The binder covers a mostly helical patch on an anti-sigma factor antagonist from Actinomycetes, where leucines and other nonpolar side chains lie beside serine, threonine and a few charged residues. It is a nanobody and reaches this surface through its CDR3 loop. All structures and binding outcomes here come from computer prediction, and none from a laboratory measurement.

Target: MPVVVIGGEIDTSNDAEISRVIGAQLEPRMPLVVVDLRKVRFLGSAGVRLLLENHLLARSVGTTFIVVADHRVVLRPLEITGLDHIVELHSGFPELVDHSSP

Starting nanobody: QVQLVESGGGLVQAGGSLRLSCAASESLSSFNTMGWFRQAPGPEREFVATINTGSGRTYYRNSVKGRFTISRDNAKNTVYLQMNNMKPEDTAVYYCAATPLVFGDDPELYLYWGQGTQVTVSS

Predicted structure:
Amino acid sequence: MPVVVIGGEIDTSNDAEISRVIGAQLEPRMPLVVVDLRKVRFLGSAGVRLLLENHLLARSVGTTFIVVADHRVVLRPLEITGLDHIVELHSGFPELVDHSSP
Amino acid sequence: QVQLVESGGGLVQAGGSLRLSCAASESLSSFNTMGWFRQAPGPEREFVATINTGSGRTYYRNSVKGRFTISRDNAKNTVYLQMNNMKPEDTAVYYCAATPLVFGDDPELYLYWGQGTQVTVSS
């Protein structure tokens, strides 16, 4: 299970590099990719966009795309933009092992 | 693939009116927000107006409030920008944009863009 762990600030200064790293995990067409944002201290508009774009890319290749986040600095931008209703979002890894749909 | 096609651009005299249309290749319910941005000579696309496709709530750049009106026709999958009392500073390429997000004035948050239509306001 590929897990991309991201920390620090996500903004226009590094969004292209972060998107490249996530995209590389999607190229093998794995059944599941996880992006762990629990160490992220700032999520700007560029970060919201890159998550949305990689979610759409994952959907196009049949990969389940999951975001892990548990604090307000990430959750608030996701809520404000409505991305929390688009991507699959979990607060931790125990929830990820039960991603099968009934 | 989502396509946005603008129409209605052209030359207009100062004080005149122009109506832009943006036809979407999908139902407007596929997006939460659609809007218009413009680019005069310079590097940045400037927010003009947005509409929430479900609620119909609108937002405007301050400099166009009272002169421009954004609207939608869900049956035609089309968004309109009625531009009245136009000024030379409204001269720009106007772009239609759409996003599944609910946020409005930041072009970085828009995924789908039309090719743009030139609007020129002569004095």

Numbering runs sequentially along each chain and follows no antibody scheme. Every substitution is in the binder's CDR3. Each mutant is built on and compared with the template, the best design up to that point.

What happens with aspartate in place of Tyr110, whose backbone hydrogen-bonds to the target's Arg49?

Result: The mutant is predicted to bind much more weakly and has no reliable pose. A backbone bond does not itself need tyrosine, so the ring may help shape the loop.

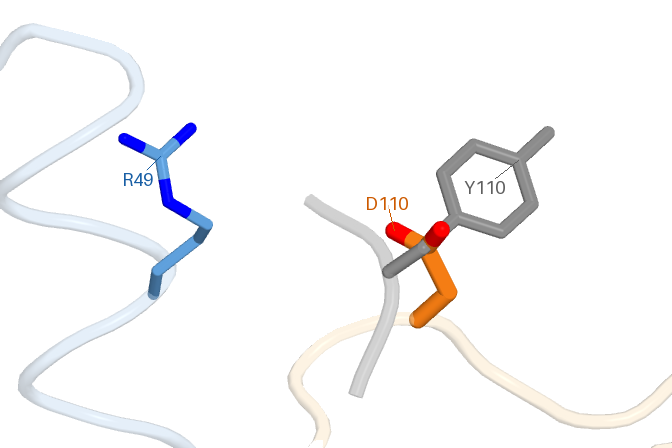
Aspartate in place of Tyr110 near the target's Arg49, with the old side chain gray, the new one orange and target residues blue. Throughout, dashed lines are the polar contacts of just the one model drawn; some don't hold up in repeat predictions, and the text doesn't count them.

What about asparagine in place of Asp106, alanine in place of Pro107 and valine in place of Leu111? Asp106 hydrogen-bonds to the target's Ser45, Pro107 grazes its Arg49, and Leu111 rests against its Arg49, Leu52 and Glu53.

Result: Predicted binding is weaker, and the placement uncertain. Losing proline's rigidity or leucine's reach could each matter.

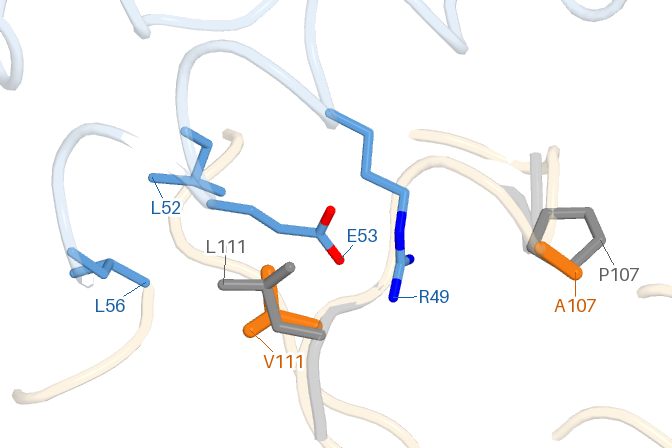
Valine 111 and alanine 107, overlaid on the template's pose, near the target's Arg49, Leu52 and Glu53.

How does the binder fare with glutamate in place of Leu101, alanine in place of Leu109 and aspartate in place of Tyr110? Leu101 meets the target's Leu52, Thr81 and Leu83, Leu109 its Ser45 and Val48, and the Tyr110 backbone its Arg49.

Result: It is predicted to bind much more weakly, with no dependable pose. Aspartate 110 was already costly alone, and a charge at 101 probably suits its greasy surroundings poorly.

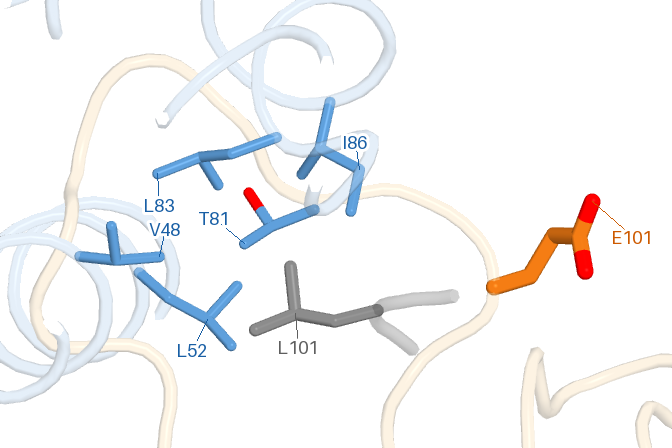
Glutamate 101, overlaid on the template's pose, among the target's Val48, Leu52, Thr81 and Leu83.

What does alanine in place of Leu109 do alone, where leucine lies against the target's Ser45 and Val48?

Result: This mutant is expected to bind more weakly and cannot be placed with confidence. A methyl group probably leaves the space unfilled.

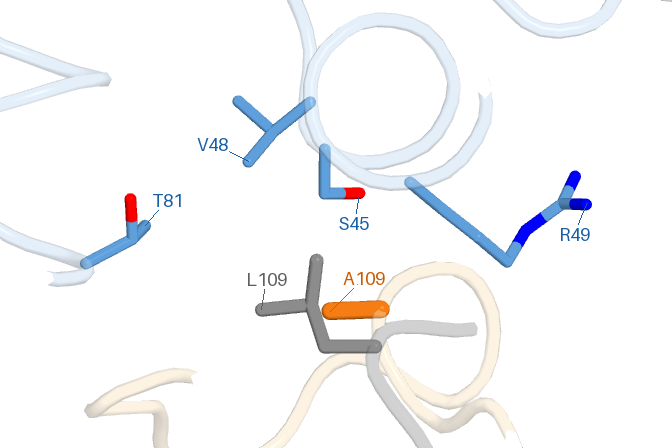
Alanine in place of Leu109 beside the target's Ser45 and Val48.

And tryptophan in place of Leu109, at the same contact with the target's Ser45 and Val48?

Result: Predicted binding is much weaker, without a settled pose. The double ring is probably too bulky, suggesting a space that suits leucine's size.

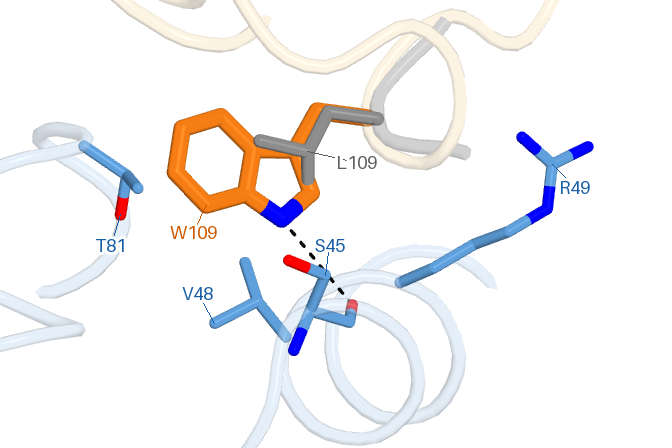
Tryptophan in place of Leu109 beside the target's Ser45 and Val48.

What follows from glutamine in place of Glu108, isoleucine in place of Leu111 and leucine in place of Tyr112? Glu108 lies near the target's Asp15, touches its Ser45 and Arg49, and bonds to Arg49 through the backbone. Leu111 meets the target's Arg49, Leu52 and Glu53, while Tyr112 brushes its Leu56.

Result: The mutant is predicted to bind much more tightly and becomes the template. Gln108 keeps the backbone bond, Ile111 touches the target's Arg49, and Leu112 makes no lasting contact. Relief of repulsion from the target's Asp15 is a plausible reason, though no substitution is isolated.

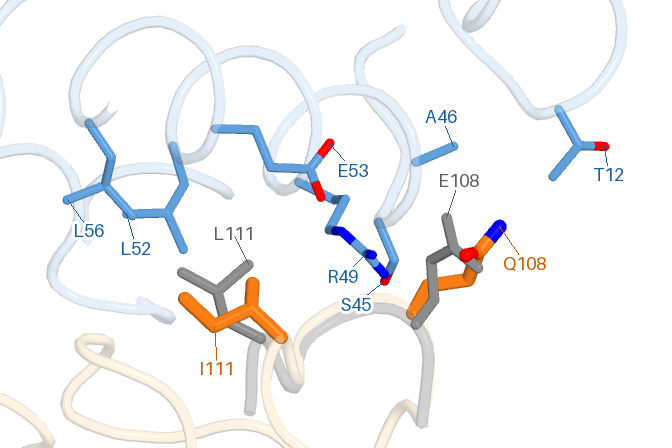
Glutamine 108 and isoleucine 111 near the target's Ser45, Arg49 and Leu52.

What about methionine in place of Leu101, leucine in place of Asp106 and phenylalanine in place of Tyr110? Leu101 contacts the target's Leu52, Thr81 and Leu83, while Asp106 and the Tyr110 backbone hydrogen-bond to its Ser45 and Arg49, respectively.

Result: Much weaker binding is predicted, with no trustworthy pose. Leucine's side chain cannot hydrogen-bond to serine, which may contribute.

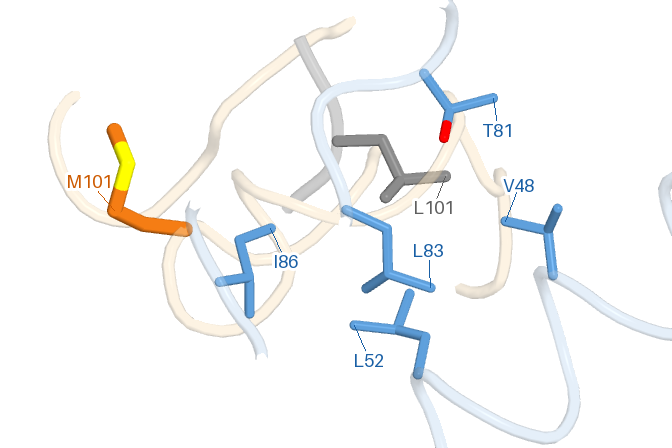
Methionine 101, overlaid on the template's pose, among the target's Leu52, Thr81 and Leu83.

What happens with asparagine in place of Phe103, glutamine in place of Asp106, tyrosine in place of Gln108 and isoleucine in place of Leu109? In order, the old residues skim the target's Ile80 and Thr81, bond to its Ser45, bond through the backbone to its Arg49, and touch its Ser45, Val48 and Thr81.

Result: The binder is predicted to hold much more weakly, in no clear position. Altering three nearby residues around the target's Ser45 and Arg49 may spoil the fit.

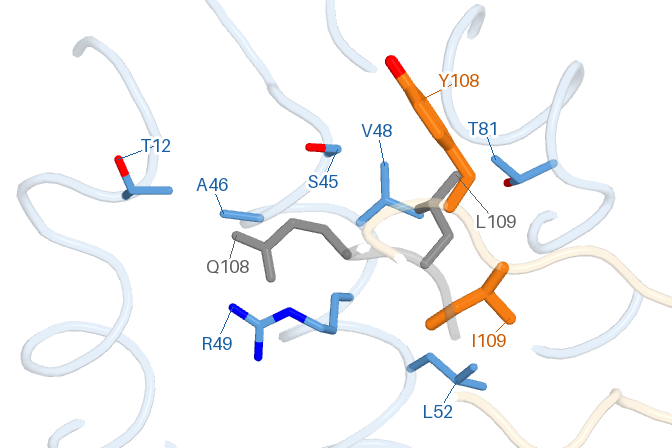
Isoleucine 109 and tyrosine 108 near the target's Ser45, Val48 and Arg49.

What does leucine in place of Val102 do, where the binder and the target's Thr81 are hydrogen-bonded backbone to backbone?

Result: The mutant is predicted to bind more tightly and is carried forward as the template. Leu102 keeps the bond and also reaches the target's Gly82 and His85, so its extra length probably supplies useful packing.

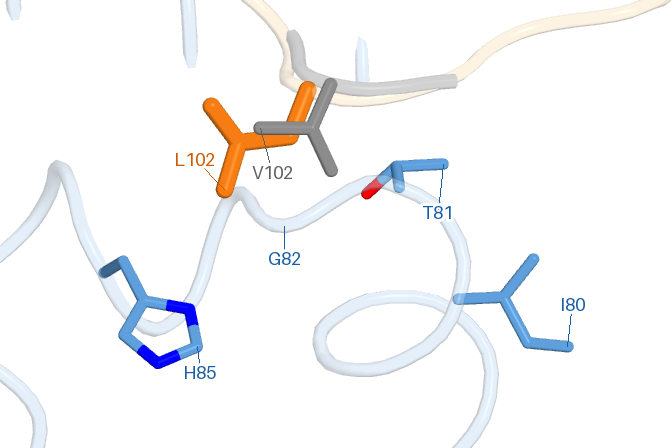
Leucine in place of Val102 beside the target's Thr81, Gly82 and His85.

How about tyrosine in place of Leu101, methionine in place of Phe103, aspartate in place of Tyr110 and lysine in place of Ile111? Leu101 nestles among the target's Val48, Leu52, Thr81 and Leu83. Phe103 touches its Ile80 and shares a backbone bond with its Thr81, the Tyr110 backbone bonds to its Arg49, and Ile111 skims that arginine's helix.

Result: Predicted binding is much weaker, and no convincing pose emerges. Aspartate 110 may be enough to explain this, so little is learned about the others.

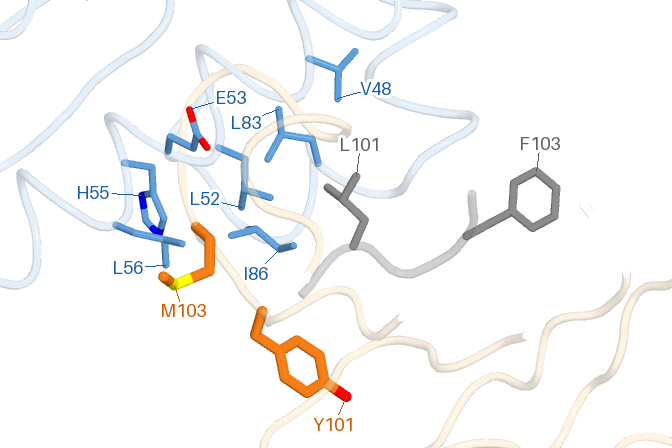
Tyrosine 101 and methionine 103, overlaid on the template's pose, with the target's Val48, Leu52 and Leu83.

What comes of leucine in place of Pro100, which rests on the target's Leu52?

Result: This mutant is predicted to bind much more weakly. Leu100 touches the target's Leu52 and Leu56, but the binder's Gln108 loses its backbone bond to the target's Arg49. Removing proline may shift this version of the loop.

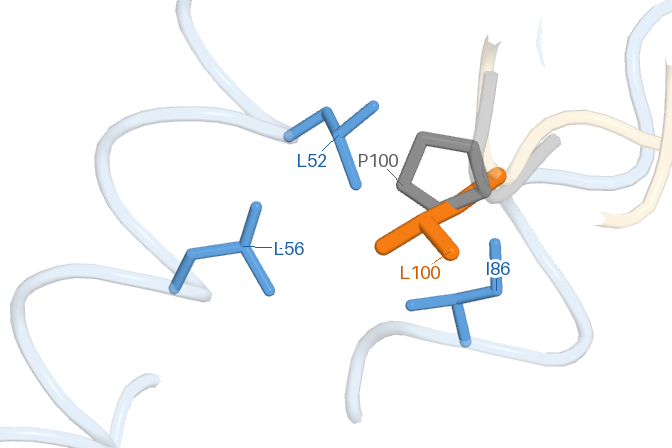
Leucine in place of Pro100 near the target's Leu52 and Leu56.

What about arginine in place of Thr99, valine in place of Leu101 and phenylalanine in place of Ile111? Thr99 and Ile111 lightly touch the helix bearing the target's Leu52, while Leu101 sits among its Val48, Leu52, Thr81 and Leu83.

Result: Binding is expected to be much weaker, and the pose is unresolved. Valine may underfill the hollow, or the two larger residues may crowd the helix.

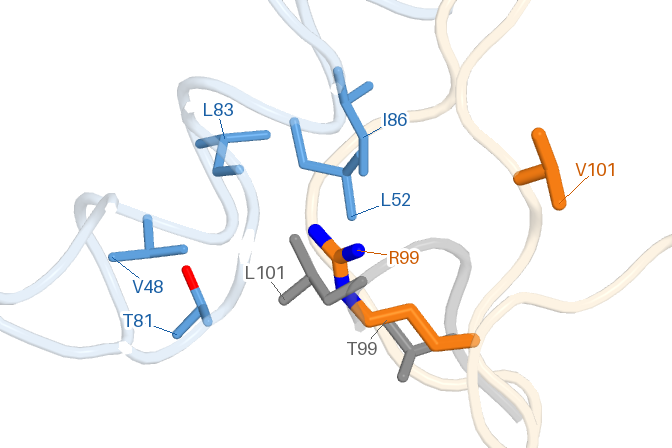
Valine 101 and arginine 99, overlaid on the template's pose, with the target's Val48, Leu52 and Leu83.

What happens with tyrosine in place of both Leu101 and Phe103, threonine in place of Leu102 and phenylalanine in place of Leu109? Leu101 and Leu109 share the target's Val48 and Thr81, while Leu102 and Phe103 line its stretch from Ile80 to His85.

Result: The mutant is predicted to bind much more weakly and finds no consistent position. Rings at 101 and 109 may be too large, as tryptophan at 109 seemed to be.

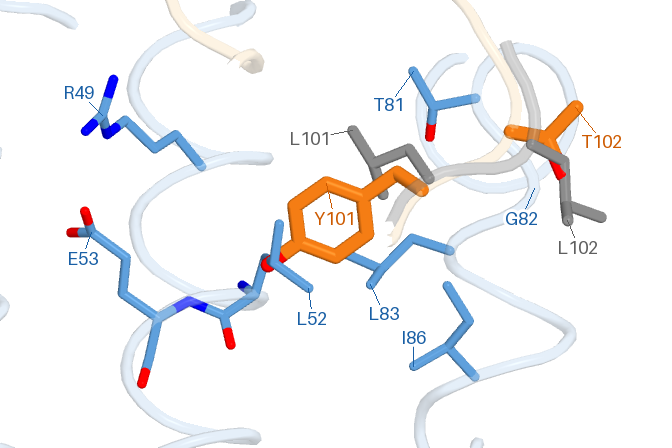
Tyrosine 101 and threonine 102, overlaid on the template's pose, near the target's Leu52, Thr81 and Gly82.

How does the binder fare with aspartate in place of Leu102, glycine in place of Phe103, aspartate in place of Gln108 and leucine in place of Ile111? The first two old residues bond to the target's Thr81 backbone, Gln108 meets its Ala46 and Arg49, and Ile111 grazes its Arg49, Leu52, Glu53 and Leu56.

Result: Much weaker binding is predicted, with the placement in doubt. Aspartate could forfeit packing at 102 and, at 108, revive repulsion from the target's Asp15.

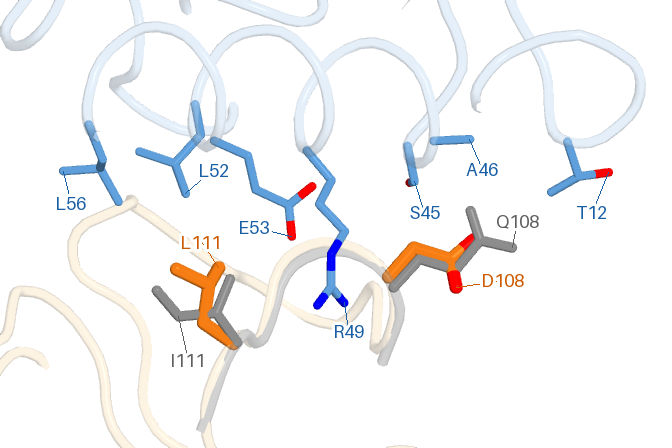
Leucine 111 and aspartate 108, overlaid on the template's pose, near the target's Ala46, Arg49 and Leu52.

And glutamine in place of Leu102, alanine in place of Asp106, phenylalanine in place of Tyr110 and serine in place of Ile111? The first three old residues hydrogen-bond to the target's Thr81, Ser45 and Arg49, respectively, while Ile111 brushes the helix around its Leu52.

Result: This mutant is predicted to bind much more weakly and lacks a firm pose. Losing the side-chain bond at 106 and nonpolar bulk at 102 and 111 may all contribute.

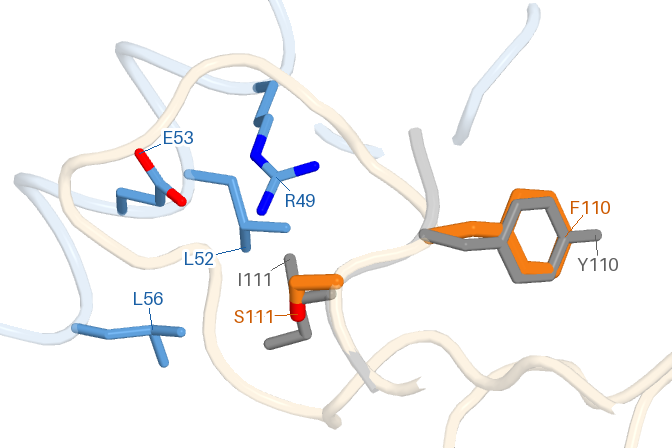
Phenylalanine 110 and serine 111, overlaid on the template's pose, near the target's Arg49, Leu52 and Glu53.

What follows from isoleucine in place of both Thr99 and Leu109, with arginine in place of Tyr110? Thr99 grazes the target's Leu52, Leu109 contacts its Ser45, Val48 and Thr81, and the Tyr110 backbone bonds to its Arg49.

Result: Predicted binding is much weaker, without a reliable pose. Isoleucine's earlier branch may fit poorly at 109, and arginine could repel the target's Arg49.

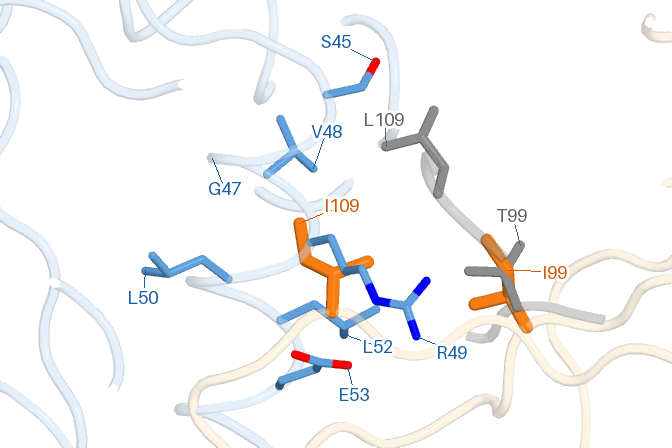
Isoleucines 109 and 99, overlaid on the template's pose, near the target's Ser45, Val48 and Leu52.

What about leucine in place of both Pro100 and Ile111, with glutamate in place of Gln108? Pro100 touches the target's Leu52, Gln108 meets its Ala46 and Arg49, and Ile111 skims the same helix.

Result: The mutant is predicted to bind much more weakly. Leu100 reaches the target's Leu52 and Leu56, and Leu111 its Arg49, Leu52 and Glu53. Glu108 forms a salt bridge with the target's Arg49 but again lies near its Asp15. That repulsion may count, although leucine 100 alone was already costly.

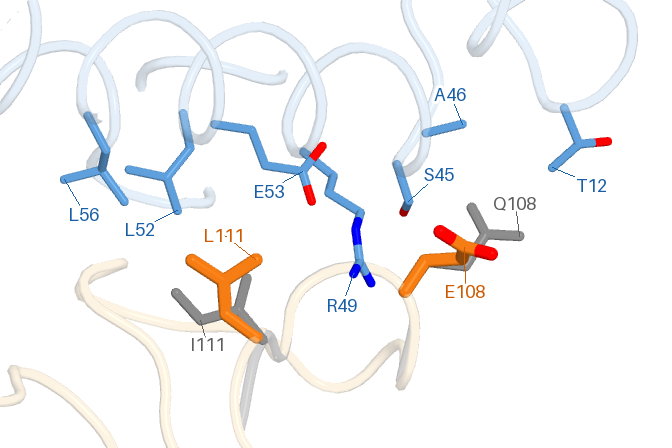
Glutamate 108 and leucine 111 near the target's Ser45, Arg49 and Glu53.

What happens with leucine in place of Pro100, tyrosine in place of Leu102, glycine in place of Phe103 and tryptophan in place of Leu112? Pro100 touches the target's Leu52, Leu102 its Gly82 and His85, and Phe103 its Ile80. Both 102 and 103 bond to the target's Thr81 backbone, while Leu112 has no stable contact.

Result: The mutant is predicted to bind more tightly and becomes the template. Leu100 and Trp112 both reach the target's Leu56, and Ile111 settles against its Leu52 and Glu53. Tyr102 keeps the backbone bond and lies on the target's Thr81 and Gly82. Gly103 makes no lasting contact, and the binder's Tyr110 loses its backbone bond. Broader packing may outweigh these losses, and leucine 100 seems to depend on its companions.

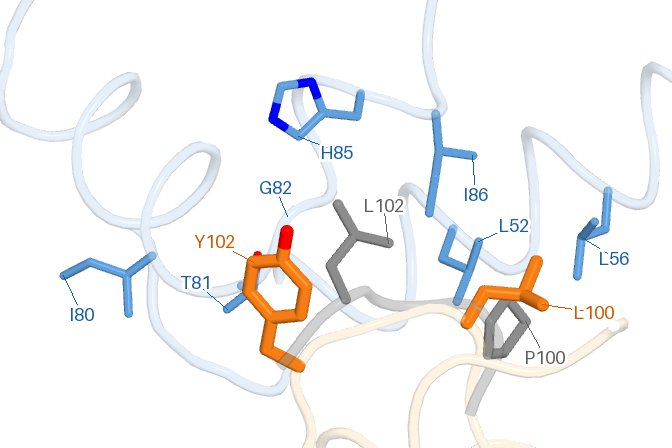
Tyrosine 102 and leucine 100 near the target's Leu52, Leu56, Thr81 and Gly82.

What comes of glycine in place of both Tyr102 and Asp106, threonine in place of Leu109 and valine in place of Ile111? In order, the old residues contact the target's Thr81 and Gly82; its Ser45; its Ser45, Val48 and Thr81; and its Arg49, Leu52 and Glu53.

Result: Much weaker binding is predicted, with no dependable pose. All four side chains shrink, probably removing packing and loosening the loop.

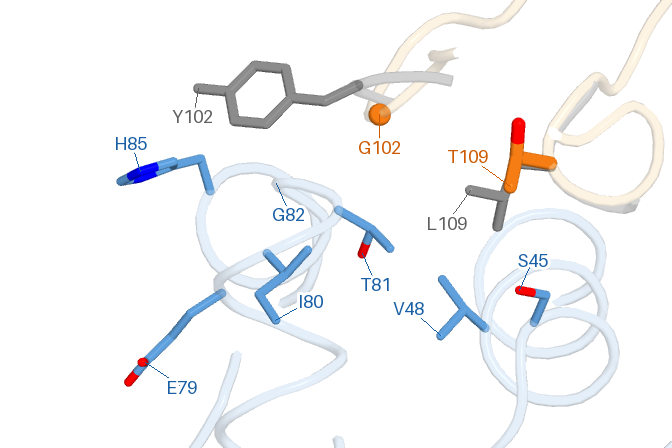
Glycine 102 and threonine 109, overlaid on the template's pose, near the target's Ser45, Val48, Thr81 and Gly82.

The best design carries Leu100, Tyr102, Gly103, Gln108, Ile111 and Trp112. It has a confidently modelled interface and is predicted to bind much more tightly than the starting nanobody.

Final nanobody: QVQLVESGGGLVQAGGSLRLSCAASESLSSFNTMGWFRQAPGPEREFVATINTGSGRTYYRNSVKGRFTISRDNAKNTVYLQMNNMKPEDTAVYYCAATLLYGGDDPQLYIWWGQGTQVTVSS

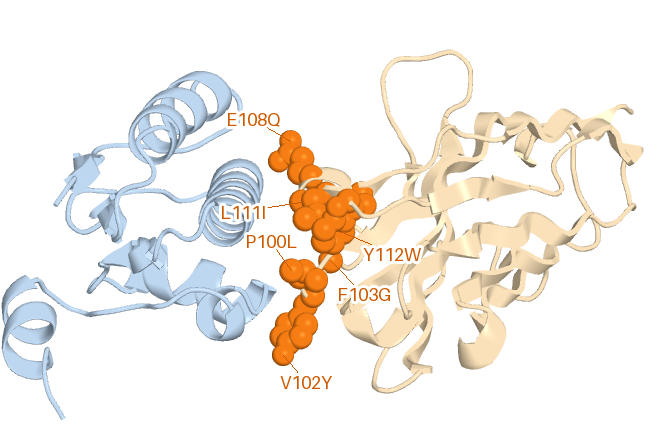
The final complex, with the target pale blue, the binder pale orange and side chains that differ from the start as orange spheres.

For this target, the predictions favor leucines at binder positions 101 and 109, covering the target's Val48, Leu52, Thr81 and Leu83. The evidence is firmest at 109, where smaller and larger replacements were each tried alone. Position 102 does well with leucine or tyrosine, adding packing to a backbone bond with the target's Thr81. The better designs keep Asp106 bonded to the target's Ser45 and place neutral glutamine at 108, by its Ala46 and Arg49. Nonpolar residues at 100, 111 and 112 extend coverage over the target's Leu52 and Leu56, though their benefit appears only in combination.

The predictions argue against aspartate in place of Tyr110, alanine or tryptophan at 109, and leucine at 100 without accompanying substitutions. Less certainly, they disfavor an acidic residue at 108 near the target's Asp15, and charge or aromatic bulk at 101.